# Side-chain substitutions in a minibinder against a Paracoccaceae head decoration protein

The starting design was an 86-residue minibinder that met its target, a head decoration protein from Paracoccaceae, with two strands, a loop and a helix.

Target: MTTLSNDVLDAGLQEIRDAASPVLYLCSQEPTTYAEASSTYKLGTKASPTIGAQAPRTGGGRKIEIGTFTDGTVDATGTATHWALVDGATSRLLATLPVPAPQAVTSGNPLSLTSAIEIGFSPAA

Starting design: GIEFRKEENYYIFIENFKAKGYEYRARLYPYKDKSFEFEFIVRRKDGKKVRFKVKGRYNYIHKRVMEKLFEKAKEHYKEEIEEELQ

Binder Phe36, Phe38, Phe52 and Val54 packed against the target's N-terminus. Binder residues 57–62 made backbone hydrogen bonds to target Ser122, Gly120, Thr96 and Leu94. The binder helix then lay along the target helix containing Val8 and Glu15.

All structures and outcomes here were computed, and none was confirmed by experiment.

## 1. p.Ala73Glu

With p.Ala73Glu in place, predicted binding fell. Binder Ala73 had rested against target Val8. Glutamate met target Leu4 instead, while binder Tyr77 lost its packing on Leu4 and its hydrogen bond to the target Ser5 backbone. The larger side chain probably crowded this corner.

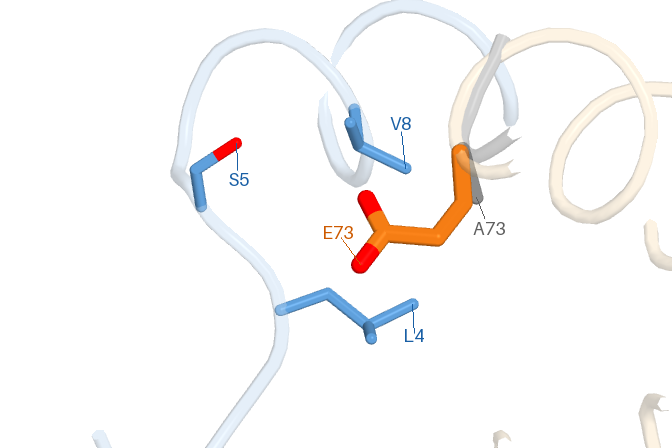
p.Ala73Glu beside target Leu4, Ser5 and Val8, with the old side chain gray, the new one orange and target residues blue. The close-ups each come from a single predicted structure, whose polar contacts are dashed; some don't hold up in repeat predictions, and the text doesn't count them.

## 2. p.Lys68Val/p.Ala73Asp

Next came p.Lys68Val/p.Ala73Asp, whose predicted binding was far weaker than that of the current lead, still the starting design. Binder Lys68 had lain against target Glu15, and Ala73 against target Val8. The variant could not be placed reliably, so neither substitution could be singled out, although both residues form helices less readily than those they replaced.

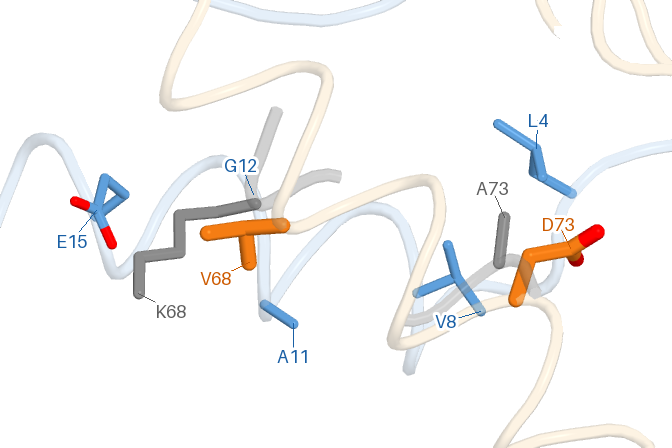
p.Lys68Val/p.Ala73Asp with target Leu4, Val8 and Glu15.

## 3. p.Met66Lys

According to the prediction, the p.Met66Lys variant bound far worse than the current lead. Binder Met66 had packed against target Phe121, whereas lysine found no stable partner. The binder shifted, and its Tyr58 also left Phe121. A charged tip was probably a poor match for this hydrophobic cluster.

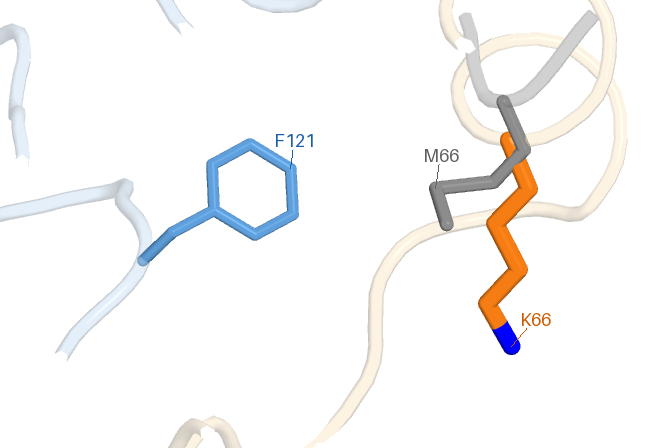
p.Met66Lys with target Phe121.

## 4. p.Arg57His

The p.Arg57His variant's predicted affinity was essentially maintained, and the current lead stayed. Binder residue 57 bonded to target Ser122 backbone to backbone, which histidine did just as arginine had.

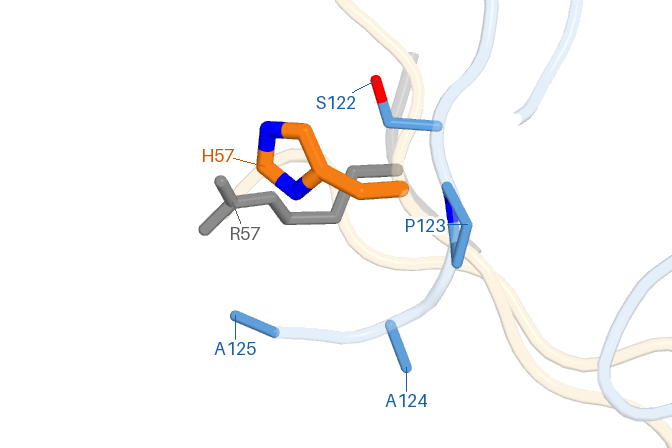
p.Arg57His beside target Ser122 and Pro123.

## 5. p.Tyr60Met/p.Val65His

Placed in the current lead, p.Tyr60Met/p.Val65His shifted predicted binding sharply downward. Binder Met60 reached target Ala95, Leu97, Ile117 and Ile119, but lacked tyrosine's backbone bond to Thr96. Binder His65 kept valine's contact with target Glu15 and exchanged Gly12 and Ile16 for Leu94. Either the lost bond or a bulky, polar ring in valine's place could have been responsible.

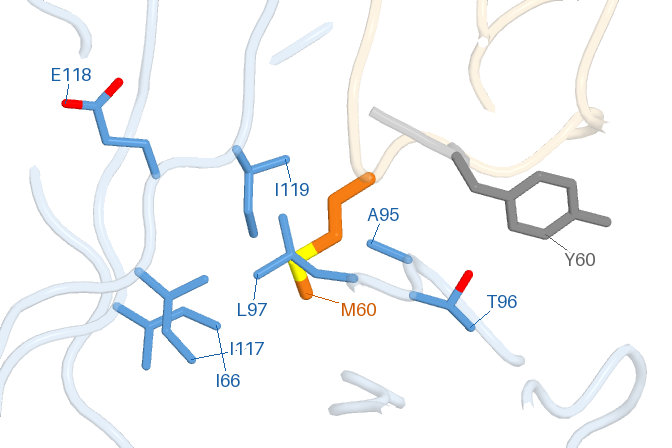
p.Tyr60Met with target Ala95, Thr96, Leu97 and Ile119.

## 6. p.Ala19Ser

The takeaway for p.Ala19Ser was that predicted binding improved, and this variant became the current lead. Neither residue, on the binder's second strand, held any steady contact with the target. Elsewhere, binder Arg64 stopped packing against target Glu15. The contacts did not explain the gain.

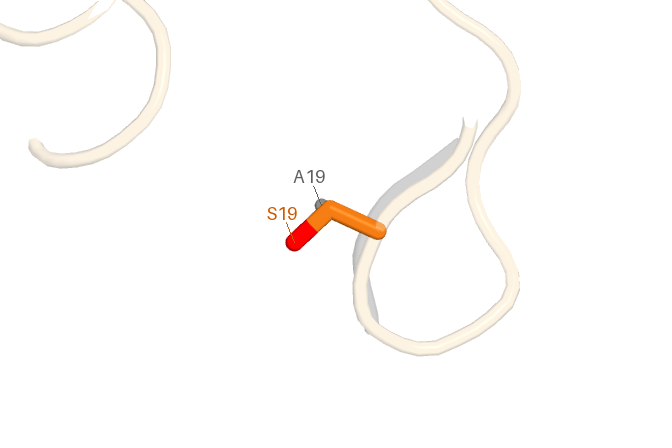
p.Ala19Ser, with no target residue near enough to draw.

## 7. p.Arg57Lys

With p.Arg57Lys in place, predicted binding stayed about level, and the substitution was not kept. Like arginine and histidine, lysine preserved the backbone bond to target Ser122, again suggesting that the main chain did the work here.

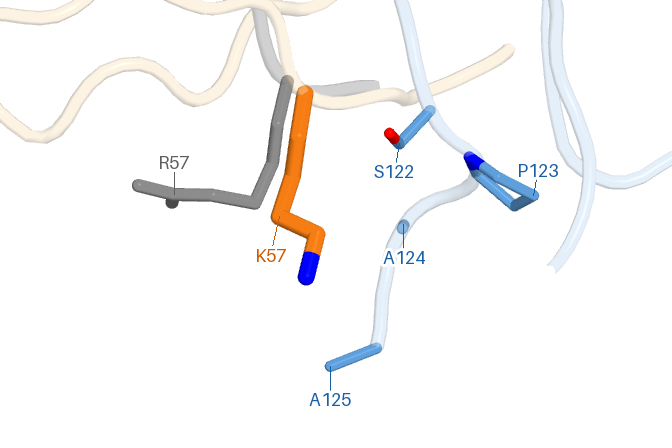
p.Arg57Lys beside target Ser122 and Pro123.

## 8. p.Arg57Asp

For p.Arg57Asp, predicted binding was weaker than that of the current lead. Binder Asp57 formed a salt bridge with the target's own Arg57 and a hydrogen bond to the target Gly120 backbone. However, the binder moved, and the Ser122 bond disappeared. The new charge pair apparently did not repay the loss of the original strand alignment.

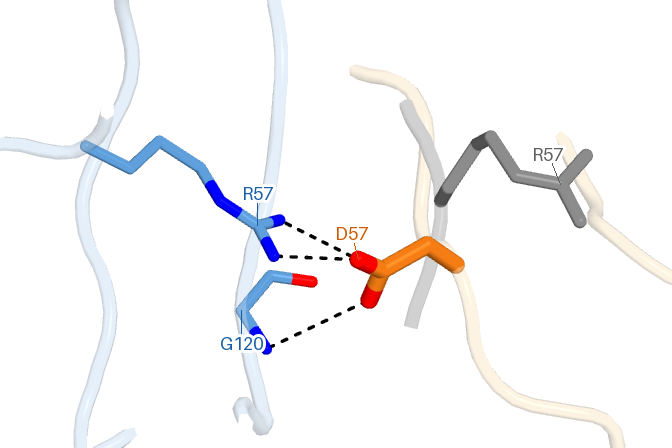
p.Arg57Asp with target Arg57 and Gly120, the old binder superposed on the new pose.

## 9. p.Phe36His/p.Tyr58Gly

The p.Phe36His/p.Tyr58Gly variant was predicted to bind far worse than the current lead. Binder Phe36 had covered target Leu4, and Tyr58 target Phe121. Histidine made no lasting contact, glycine only grazed target Thr96, and the binder slid out of its Ser122 bond. The lost hydrophobic packing probably mattered, though the two effects could not be separated.

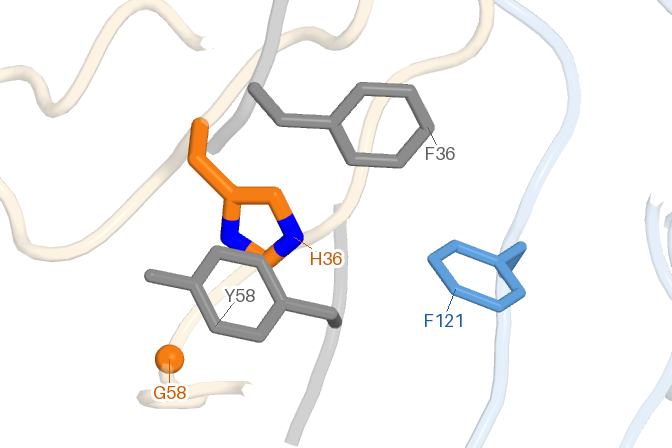
p.Phe36His/p.Tyr58Gly with target Phe121, the old binder superposed on the new pose.

## 10. p.Tyr60Asp

The p.Tyr60Asp variant's predicted affinity decreased. Binder Asp60 retained tyrosine's backbone bond and packing with target Thr96, but brought a negative charge close to target Glu30. Repulsion between the carboxylates was a plausible cause.

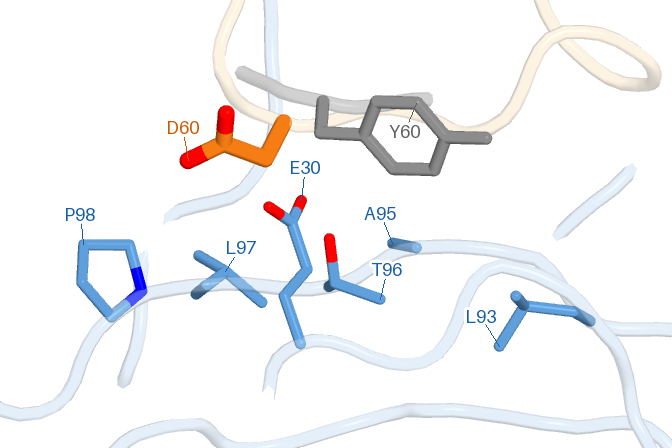
p.Tyr60Asp with target Glu30, Thr96 and Pro98.

## 11. p.Leu69Arg

Introduced into the current lead, p.Leu69Arg made predicted binding much less favorable. Binder Leu69 had sat among target Leu4, Val8, Leu9 and Phe121, and with arginine no dependable arrangement emerged. This nonpolar pocket probably could not accommodate a long, charged side chain.

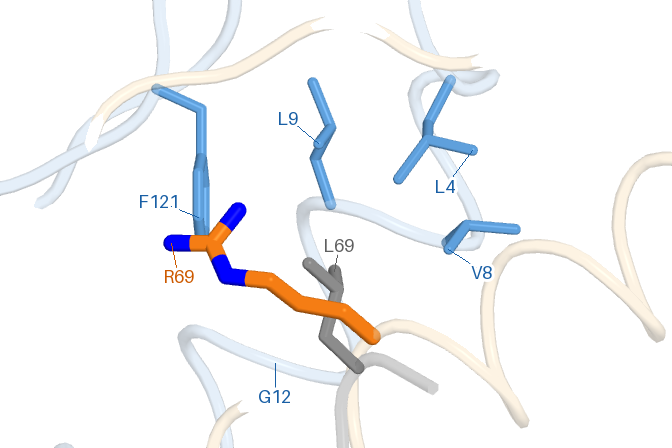
p.Leu69Arg superposed on the earlier design's pose, among target Leu4, Val8, Leu9 and Phe121.

## 12. p.Leu69Glu

For p.Leu69Glu, the upshot was that predicted binding deteriorated severely. The binder's placement was again uncertain. Opposite charges fared alike in leucine's pocket, which pointed to the cost of burying either one.

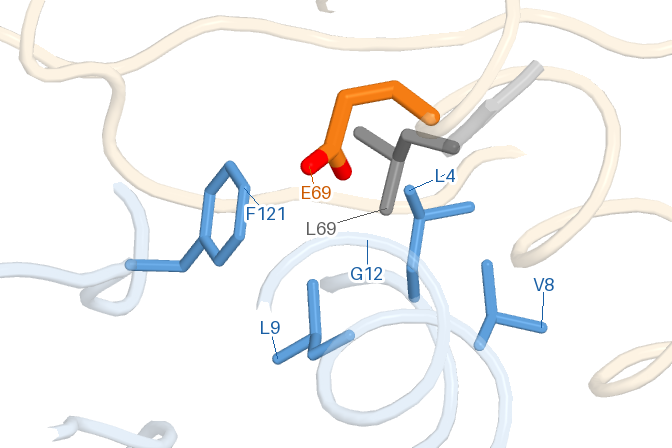
p.Leu69Glu superposed on the earlier design's pose, among target Leu4, Val8, Leu9 and Phe121.

## 13. p.Phe36Leu/p.Asn59Leu

With p.Phe36Leu/p.Asn59Leu in place, predicted binding fell. Binder Leu36 lost phenylalanine's contact with target Leu4. Binder Asn59 had hydrogen-bonded to target Arg57 and Gly120. In the shifted complex, Leu59 instead lay against target Glu30, His82 and Pro98, with a backbone bond to Thr96. Asparagine's amide may have helped to position the loop, but that substitution was not tested alone.

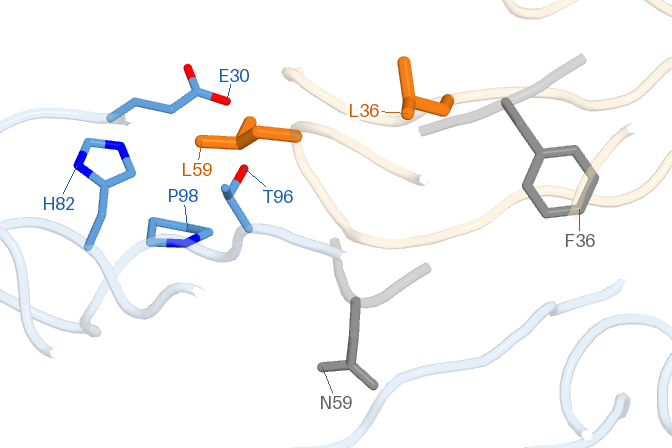
p.Phe36Leu/p.Asn59Leu with target Glu30, His82, Thr96 and Pro98, the old binder superposed on the new pose.

## 14. p.Tyr58Trp

Then came p.Tyr58Trp, with predicted binding far weaker than that of the current lead. Binder Tyr58 had packed on target Phe121, whereas tryptophan lay against target Leu13, Ile16, Ala95, Ile119 and Gly120. The binder was displaced, and its Phe36 left target Leu4. The larger ring seemed to gain its partners at the expense of the overall fit.

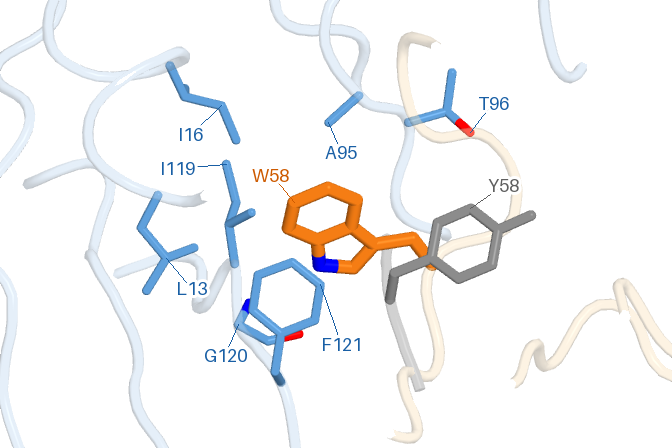
p.Tyr58Trp with target Leu13, Ile16, Ile119 and Phe121, the old binder superposed on the new pose.

## 15. p.Arg64Tyr/p.Lys72Ile

According to the prediction, p.Arg64Tyr/p.Lys72Ile bound better than the current lead, which it replaced. Binder Arg64 had pressed a like charge against target Arg92. Tyrosine kept that packing without the charge and also reached target Leu94. Binder Ile72 retained lysine's contacts with target Val8 and Ala11, giving them a fully nonpolar partner. Relieved repulsion, a better hydrophobic match or both could have produced the gain.

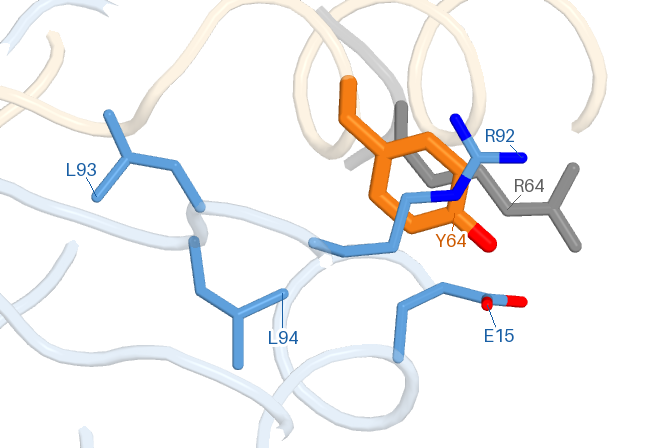
p.Arg64Tyr with target Glu15, Arg92 and Leu94.

## 16. p.Ala73Val

The p.Ala73Val variant's predicted affinity decreased. In the current lead, binder Ala73 only brushed target Leu4 and Val8. Valine packed on both, but binder Leu69 lost target Leu4 and Leu9, and binder Ile72 lost target Val8. As with glutamate, extra bulk here seemed to pry neighboring residues off the target.

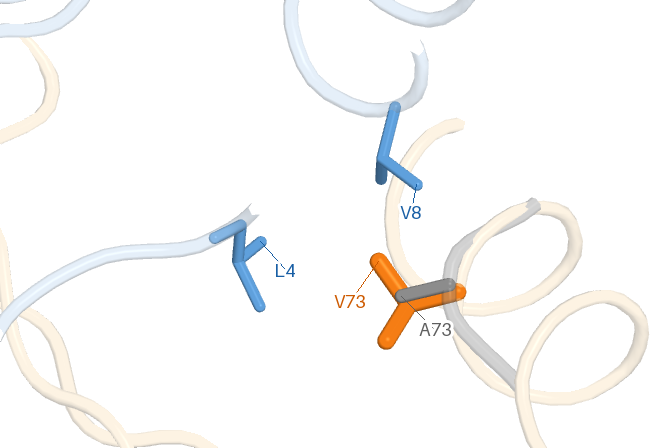
p.Ala73Val with target Leu4 and Val8.

## What this target wants

The best design carried p.Ala19Ser/p.Arg64Tyr/p.Lys72Ile. It was predicted to bind far better than the starting design, with a confidently modelled interface.

Final design: GIEFRKEENYYIFIENFKSKGYEYRARLYPYKDKSFEFEFIVRRKDGKKVRFKVKGRYNYIHKYVMEKLFEIAKEHYKEEIEEELQ

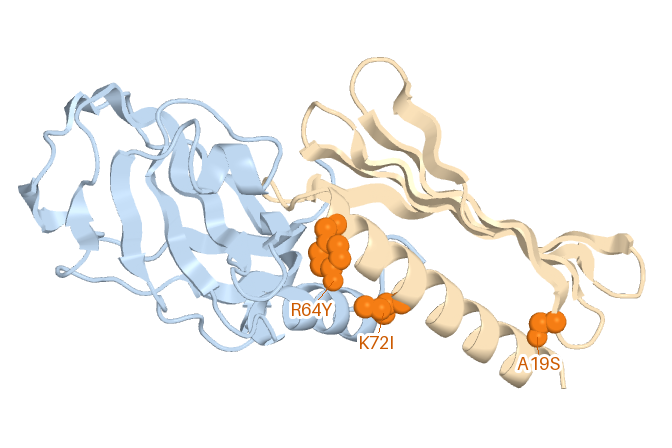
The final complex, with the target pale blue, the binder pale orange and side chains differing from the start as orange spheres.

The predictions favored a close hydrophobic fit over target Leu4, Val8, Leu9 and Phe121. On the binder, that meant leucine at 69, methionine at 66, tyrosine at 58 and a small alanine at 73. Phe36, altered only in paired substitutions, covered target Leu4, and Val65, likewise never altered alone, met target Ile16 and Leu94.

They also favored keeping the backbone bonds from binder residues 57, 59, 60 and 62 to target Ser122, Gly120, Thr96 and Leu94. Position 57 accepted arginine, lysine or histidine, while Asn59 and Tyr60 were best left in place. Along the binder helix, uncharged Tyr64 beside target Arg92 and Ile72 over target Val8 and Ala11 were favored as a pair. Ser19 helped for no evident reason.

The predictions argued against charge at binder positions 66 and 69, aspartate at 57 or 60, and added bulk at 58 or 73. New contacts did not pay when they came with the binder moving from its original seat.